Nanobody design against the glycine cleavage system H protein

The target was the Clostridium glycine cleavage system H protein, and the binder was a 125-residue nanobody.

Target sequence: MLVLENLLYTKNHEWIRVEEDKAYIGVTDCAQKLLGDIVFVDLPSEDDEFSKGEAFSTIESVKAAEDIFMPASGNVLQVNEELTDNPILVNENAYDAWMICVELSNKDDLKDLLKAEEYEELCKDLCKEGE

Starting nanobody: EVQLVESGGGLVEAGGSLRLSCVASGLKFSYLSVAWFRQVPGQEREFVSHIGLLDDATYYADSVKGRFTISRDNAKNAMYLQMNELKPDDTAVYYCAAFAFATNRYDEPEKYSFWGQGTQVTVSS

Folding the sequences together gives this model.
């Protein structure tokens, strides 16, 4: 499994890439391995608002459907429509397959998220090296 | 590989108490959504209790609320179910279960990916 150094992570296998007051959110490489082949991604609408910890999406694989939760509070600026048309992109490159771009409501929400080393420790036994 | 092993079951008289333990290997319980289920032969598995992955909130089936307490000890990599005021209707095989994601469907057995082999609890009248 792959863990990128410049991202923050949740215990639920979400990543967030912060770019000033905006952020991109998706699921990790470990998440797509645990889920299997993704067949459907249910994305919110632009201008939707979510609090940290609130479910903003559901990802469906051949094995299961799982809720994806907000790492930080924000307002949806854009959704990645490519994932609606081609859900397997999540499996092919999870870190390029951002799900939503948000305007962050409260940057303090980021302070208790996991850094790369902490997240790698969490997922190493769940998602053993598999490249 | 994740393995869950339950212990602490047995025979107890109505009104008594038992403490069930579930020890995990291959992964830390602090990284999992965790639950207890129980099953009487010929019936579907019944939700008993759950600890949420993201918020550590505890949840209970109505039939056990106020009598059972779920807890987790991360240092021992263990989950516990303290069962007080036991009733004959609590007789069942109790299973420890775990799942790698957070879920609001914590009372559905099909959500859980890891299961122990179960421990028998028998409550005599």
């Amino acid at each position: 499994m792959l863990v990128l150094e410049n991202l923050l992570y949740t215990k639920n296998h979400e990543w967030i890439r912060v770019e000033e007051d905006k952020a991109y959110i998706g699921v990790t490489d470990c998440a797509q391995k645990l889920l299997g082949d993704i067949v459907f991604v249910d994305l919110p609408s632009e201008d939707d608002e979510f609090s940290k910890g609130e479910a903003f999406s559901t990802i469906e694989s051949v094995k299961a459907a799982e809720d994806i939760f907000m790492p930080a509070s924000g307002n949806v600026l854009q959704v990645n429509e490519e994932l609606t048309d081609n859900p397997i992109l999540v499996n092919e490159n999870a870190y390029d397959a951002w799900m939503i771009c948000v305007e962050l409501s409260n940057k303090d929400d980021l302070k208790d998220l996991l850094k790369a080393e902490e997240y790698e420790e969490l997922c190493k036994d769940l998602c053993k090296e598999g490249e | 590989e994740v393995q869950l092993v339950e212990s602490g079951g047995g025979l107890v008289e109505a009104g008594g108490s038992l403490r069930l333990s579930c020890v995990a290997s291959g992964l830390k319980f602090s990284y999992l959504s965790v639950a207890w289920f129980r099953q009487v032969p010929g019936q579907e598995r019944e939700f008993v209790s759950h600890i949420g992955l993201l918020d550590d909130a505890t949840y209970y089936a109505d039939s056990v609320k106020g009598r059972f307490t779920i807890s987790r000890d991360n240092a021992k990599n263990a989950m516990y179910l303290q069962m007080n005021e036991l009733k004959p209707d609590d007789t069942a095989v109790y299973y420890c279960a775990a799942f790698a994601f957070a879920t609001n469907r914590y009372d559905e057995p099909e959500k859980y990916s890891f299961w122990g082999q179960g421990t028998q609890v028998t409550v005599s009248s």

The target site spanned helical residues (A31, L34, L35, E121, L122, D125, L126), strand residues (H13, A65, E66, D67, F69) and loop residues (K11, N12, A55). Numbering runs sequentially along each chain, without an antibody scheme. All complexes were modelled, and every binding outcome is a prediction drawn from them, not a measurement.

In each round, a script made swaps in the template, meaning the best nanobody so far. Swaps were carried forward only when a variant became the new template.

Round 1. The swaps L to I at position 27, F to L at 101 and F to M at 114 were predicted to diminish binding. In CDR3, F101 had lain against target H13, A31, L34, L35 and E66. Leucine reached N12 but lost the hydrophobic A31, L34 and L35. I27 in CDR1 still met target L126, whereas M114 only grazed it, so the missing aromatic rings were the likelier cause.

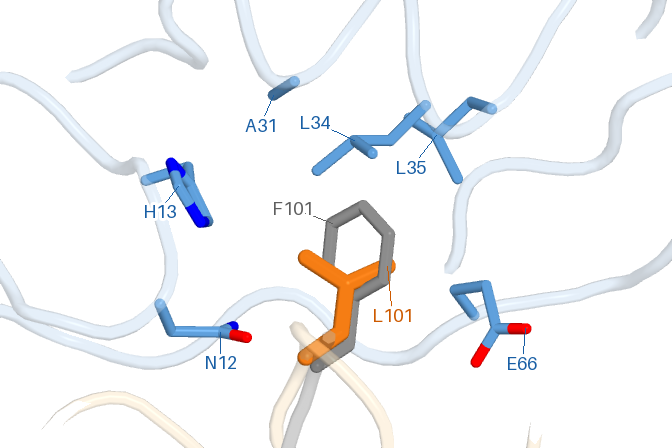
F to L at position 101 near target H13, A31, L34, L35 and E66, with the old side chain gray, the new one orange and target residues blue. Only one of the repeated predictions is pictured each time, with dashes for its possible hydrogen bonds; the text counts only contacts that most of the models share.

Round 2. With S to Q at position 30, Y to K at 31 and A to I at 102, predicted binding fell sharply. No reliable complex emerged. Binder Y31 had rested on target L122, while A102 had touched target F69 and made a backbone hydrogen bond to N12. A branched side chain may have crowded that bond, though the CDR1 swaps could also have been responsible.

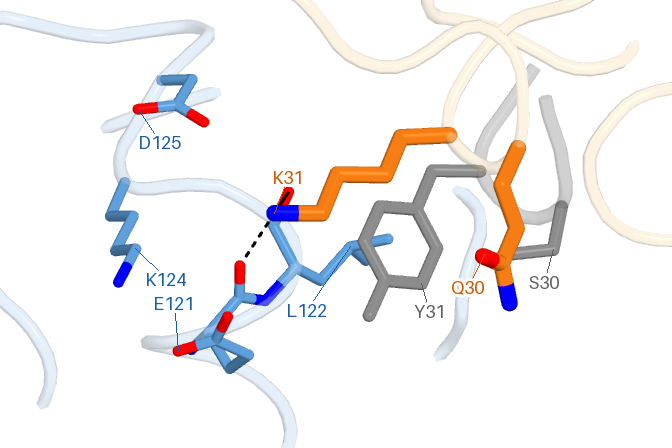
Y to K at position 31 and S to Q at 30, with target E121, L122, K124 and D125.

Round 3. Three CDR3 swaps, A to M at position 100, F to V at 101 and K to H at 111, were predicted to diminish binding greatly. The nanobody could not be placed with confidence. Valine offered much less surface than F101, and the shorter, mostly neutral histidine was unlikely to reproduce the salt bridge from K111 to target E66.

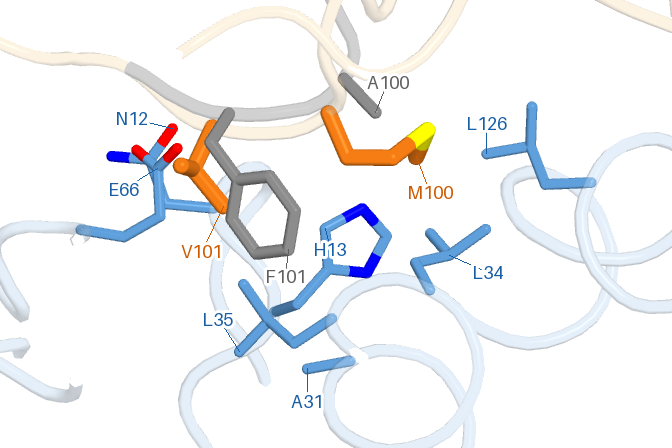
F to V at position 101 and A to M at 100, with target H13, L34, L35, E66 and L126.

Round 4. Combining L to G at position 27 with L to N at 53 brought a large predicted loss of binding. Glycine gave up the contact with target L126 and only brushed D125. In CDR2, L53 had leaned on target K11, whereas asparagine merely skimmed K11 and N12. Both swaps removed nonpolar packing, which probably explained the loss.

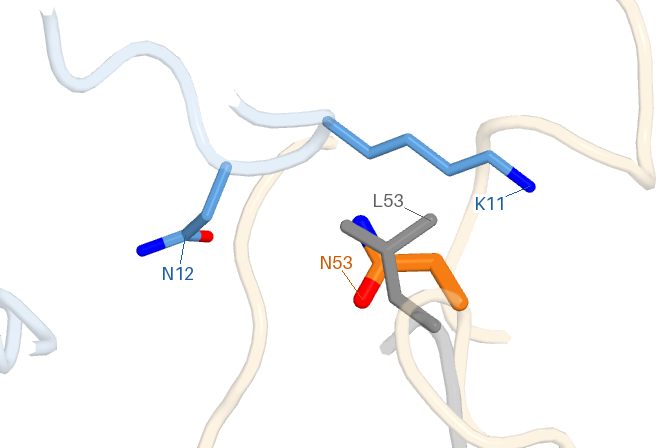
L to N at position 53, beside target K11 and N12.

Round 5. F to L at position 99, F to A at 101 and A to P at 102 were together expected to diminish binding severely. The binding geometry became uncertain. The rings that had met target E66 and the surface around L34 were gone. Proline also lacks a backbone NH and restricts loop shape, which may have disturbed the hydrogen bond to target N12.

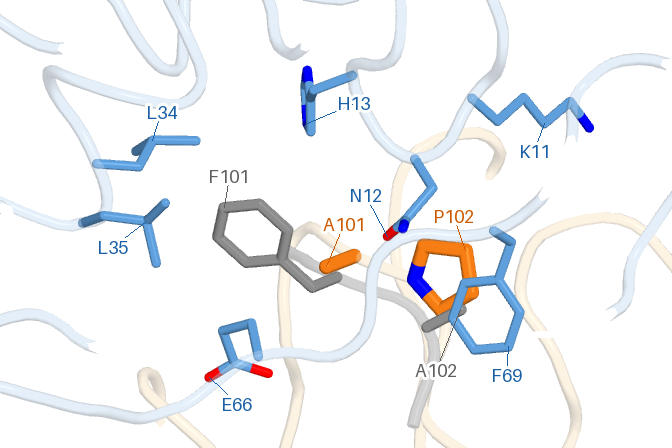
F to A at position 101 and A to P at 102, overlaid on the earlier design's pose near target N12, H13, L34, L35 and F69.

Round 6. For G to S at position 26, S to T at 30 and L to G at 54, the prediction was diminished binding. Positions 26 and 30 remained at the fringe, near target D125 and K11 respectively. The clear difference was in CDR2, where L54 had covered target N12 and F69 and glycine made no lasting contact.

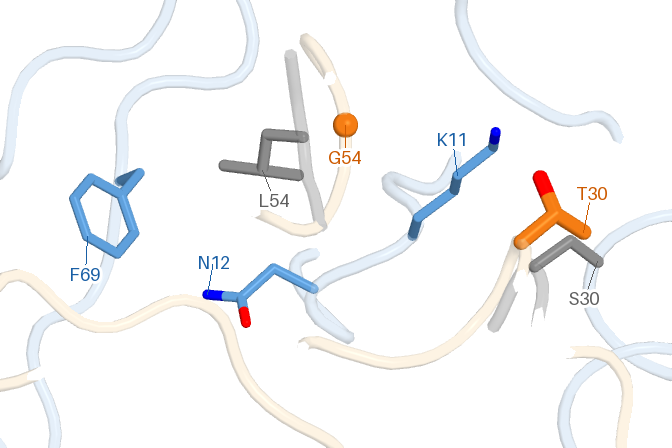
L to G at position 54 and S to T at 30, with target K11, N12 and F69.

Round 7. Two CDR1 swaps, L to I at position 27 and Y to H at 31, were predicted to boost binding. I27 met target L126 and H31 met target L122, just as their predecessors had. The contacts therefore did not explain the gain, and neither swap could be credited alone. This variant became the template.

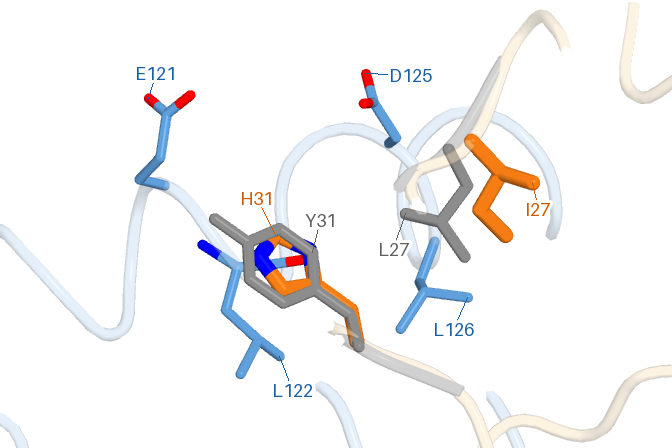
Y to H at position 31 and L to I at 27, with target E121, L122, D125 and L126.

Round 8. Changing H to F at position 31, L to V at 54 and F to T at 99 diminished predicted binding. F31 stayed against target L122. However, V54 no longer held target N12 and F69, and T99 lost target E66, suggesting that these shorter side chains could not span the gap.

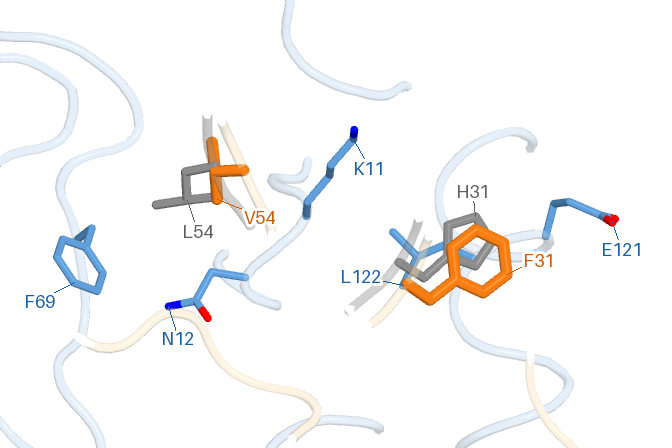
H to F at position 31 and L to V at 54, with target N12, F69, E121 and L122.

Round 9. The set H to D at position 31, F to L at 101 and R to E at 105 was predicted to diminish binding steeply. L101 lost target A31 and L34, and E105 lost a faint contact with target A65. D31 still touched target L122, and binder N104 gained a hydrogen bond to target D67. Poorer packing and added negative charge near an acidic surface plausibly outweighed that bond.

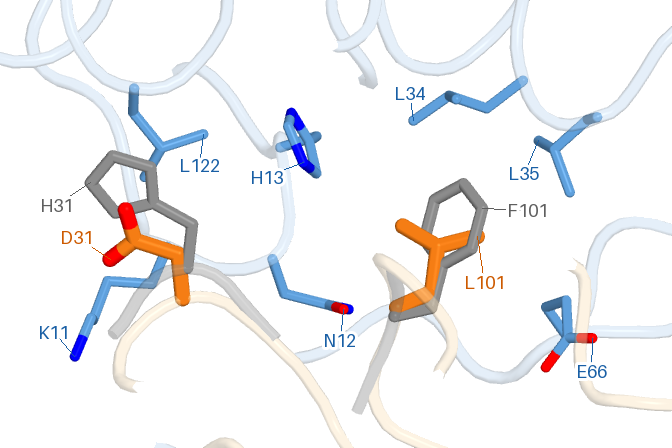
F to L at position 101 and H to D at 31, with target H13, L34, L35, E66 and L122.

Round 10. After F to N at position 101 and R to I at 105, modelled binding was much weaker. No dependable pose was found. Binder R105 had only grazed target A65, so the likelier problem was a small polar amide replacing the ring beside target L34 and L35, although the lost positive charge may have mattered too.

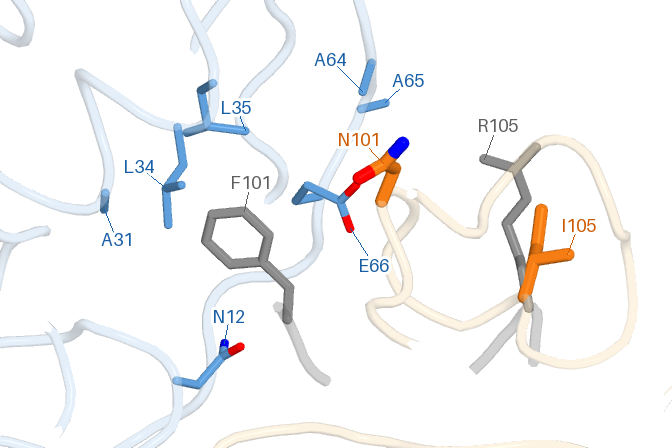
F to N at position 101 and R to I at 105, superposed on the earlier design's pose near target L34, L35, A65 and E66.

Round 11. S to A at position 30, L to K at 54 and N to R at 104 were predicted to diminish binding. This came despite a new salt bridge from R104 to target D67 and a hydrogen bond from K54 to the backbone of target G53. K54 kept target F69 but left N12, and A30 lost a slight contact with target K11. Exposed polar bonds compete with water and may not have repaid those losses.

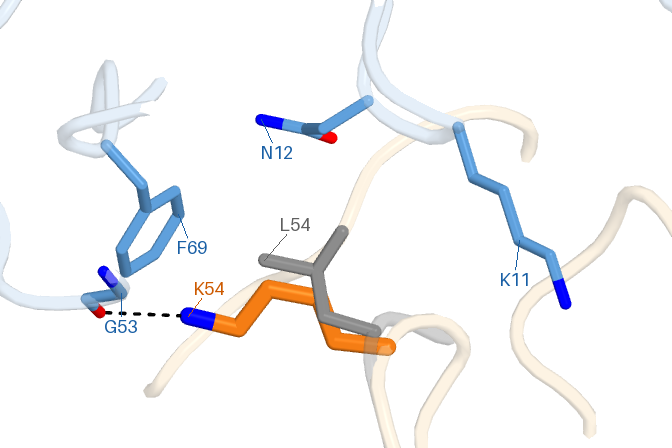
L to K at position 54, with target K11, N12, G53 and F69.

Round 12. Swapping I to F at position 27, L to Q at 32 and N to A at 104 was computed to diminish binding heavily. F27, though larger, scarcely reached target L126, Q32 remained marginal, and A104 lost its light touch on target D67. Unchanged binder residues also suffered: L54 left target N12, A100 left L126 and F101 left E66. The loops had probably shifted.

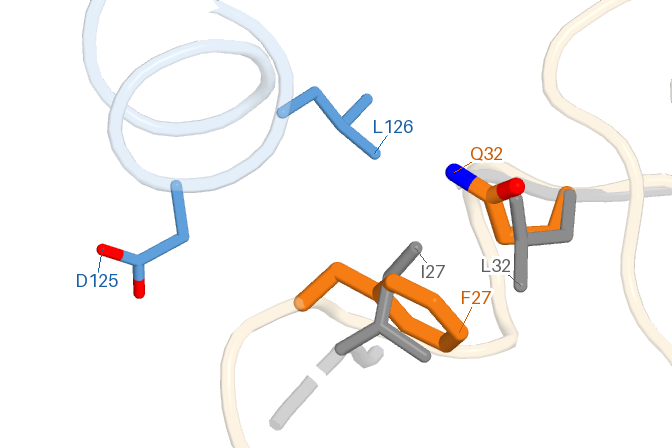
I to F at position 27 and L to Q at 32, beside target D125 and L126.

Round 13. The variant with H to S at position 31, L to G at 54 and K to R at 111 was predicted to bind far more weakly. S31 still touched target L122, and R111 preserved both the salt bridge to target E66 and the hydrogen bond to the A65 backbone. The evident loss was again the packing of binder L54 on target N12 and F69, though that alone may not explain so large a drop.

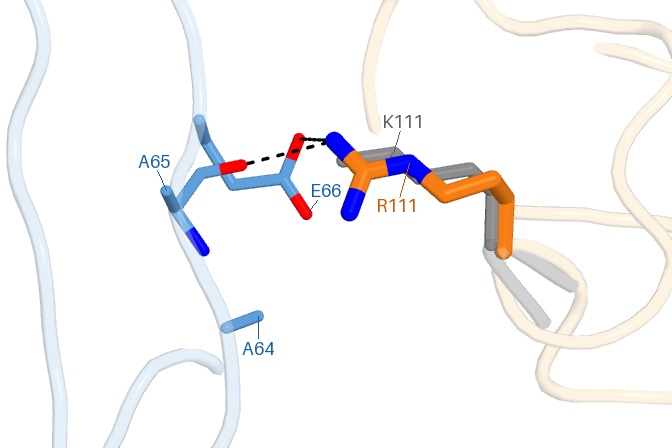
K to R at position 111, with target A64, A65 and E66.

Round 14. L to E at position 53, F to D at 99 and F to L at 114 were predicted to diminish binding substantially. D99 put a negative charge next to target E66, probably a repulsive pairing. E53 only skimmed target K11 and N12, and L114 fell away from target L126. Binder L54 lost target F69, while the hydrogen bond to the target A65 backbone passed from K111 to R105.

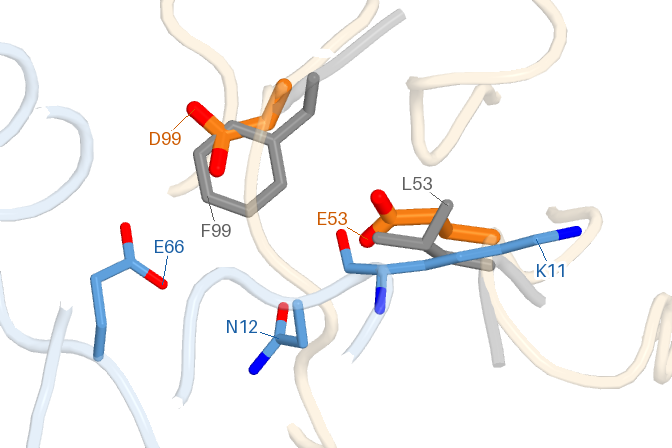
L to E at position 53 and F to D at 99, with target K11, N12 and E66.

Round 15. Pairing H to F at position 31 with L to E at 53 greatly diminished predicted binding. The model settled on no convincing complex. F31 had kept its contact with target L122 in round 8, which cast more suspicion on E53. Despite the opposite charge of target K11, glutamate may have been a poor substitute for leucine's nonpolar contact with it.

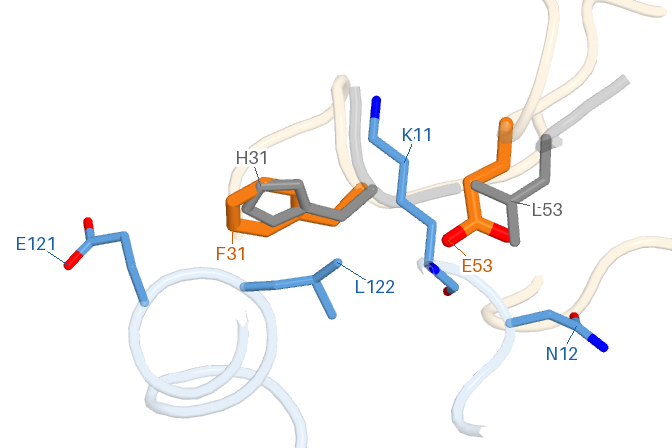
H to F at position 31 and L to E at 53, with target K11, N12, E121 and L122.

Round 16. In CDR3, F to Y at position 99, A to W at 100 and N to F at 104 were predicted to boost binding. Y99 stayed against target E66 and added a hydrogen bond to it, as its hydroxyl would allow. W100 kept the backbone hydrogen bond to target H13 and the contact with L126 while extending to L34. F104 lay against target D67 and F69, where asparagine had only brushed D67. Any of these additions could have helped, and all three swaps entered the template.

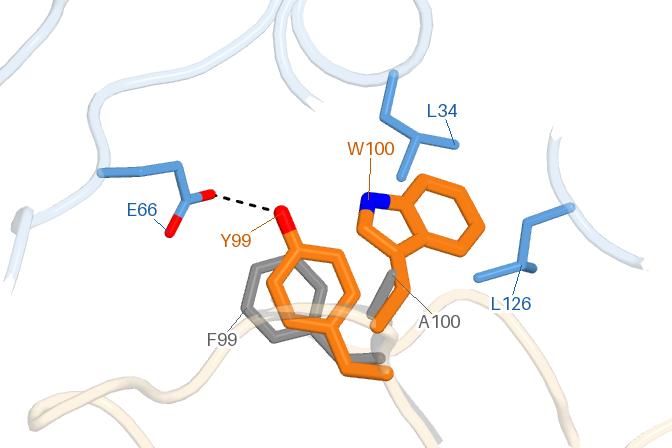
A to W at position 100 and F to Y at 99, with target L34, E66 and L126.

Round 17. I to T at position 27 and F to H at 101 led to a marked decline in predicted binding. T27 lost target L126 and only grazed L122 and D125. H101 hydrogen-bonded to target N12 and kept E66, but left H13, A31, L34 and L35. Binder W100 picked up target H13, A31 and L35, apparently without making up for the more polar replacements.

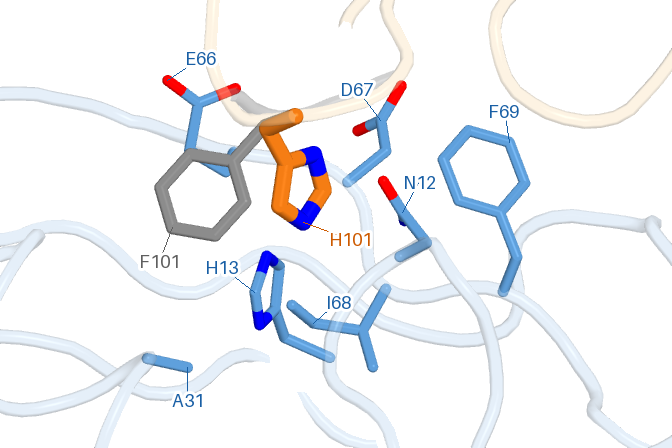
F to H at position 101, with target N12, H13, A31, E66 and F69.

Round 18. F to I at position 101 with F to V at 114 was predicted to diminish binding drastically. The pose could not be trusted. F101 had covered the surface around target L34 and L35, and F114 had met target L126. Both replacements were hydrophobic, so the loss more likely reflected size and shape than polarity.

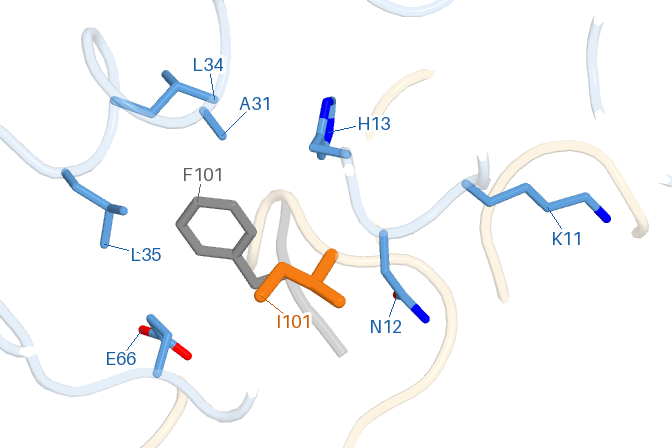
F to I at position 101, with target H13, A31, L34, L35 and E66.

The best design overall was the round 16 template, which carried I27, H31, Y99, W100 and F104. It was predicted to bind far better than the starting nanobody, and its interface was modelled with confidence.

Final nanobody: EVQLVESGGGLVEAGGSLRLSCVASGIKFSHLSVAWFRQVPGQEREFVSHIGLLDDATYYADSVKGRFTISRDNAKNAMYLQMNELKPDDTAVYYCAAYWFATFRYDEPEKYSFWGQGTQVTVSS

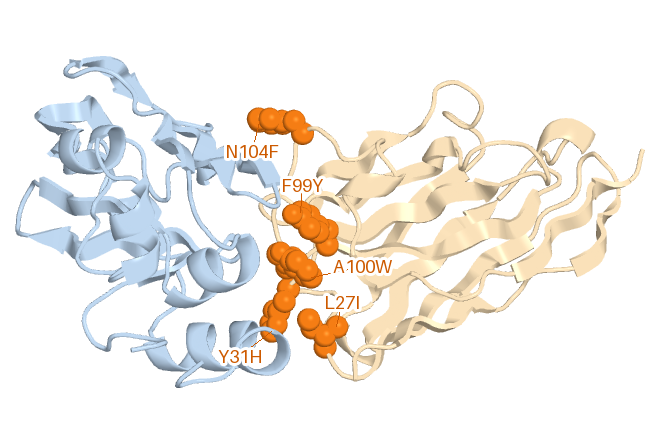
The whole final complex, with the target pale blue, the binder pale orange and side chains that differ from the start as orange spheres.

For this target, the predictions favored an aromatic CDR3, although no swap was tested alone. Binder F101 covered target H13, A31, L34, L35 and E66, and every variant that replaced it fared worse. Around it, W100 bridged target L34 and L126, F104 met D67 and F69, and F114 met L126. Target E66 suited a hydrogen-bonding ring at binder position 99 and a positive side chain at 111. The backbones of binder S30, W100 and A102 hydrogen-bonded to target K11, H13 and N12 respectively.

In the other loops, the predictions favored isoleucine at 27 against target L126, histidine at 31 against L122, and leucines at 53 and 54 over K11, N12 and F69. They argued against smaller side chains at 54, 99, 101 and 114, against acids at 53 and 99, and against trading nonpolar packing for a new polar bond.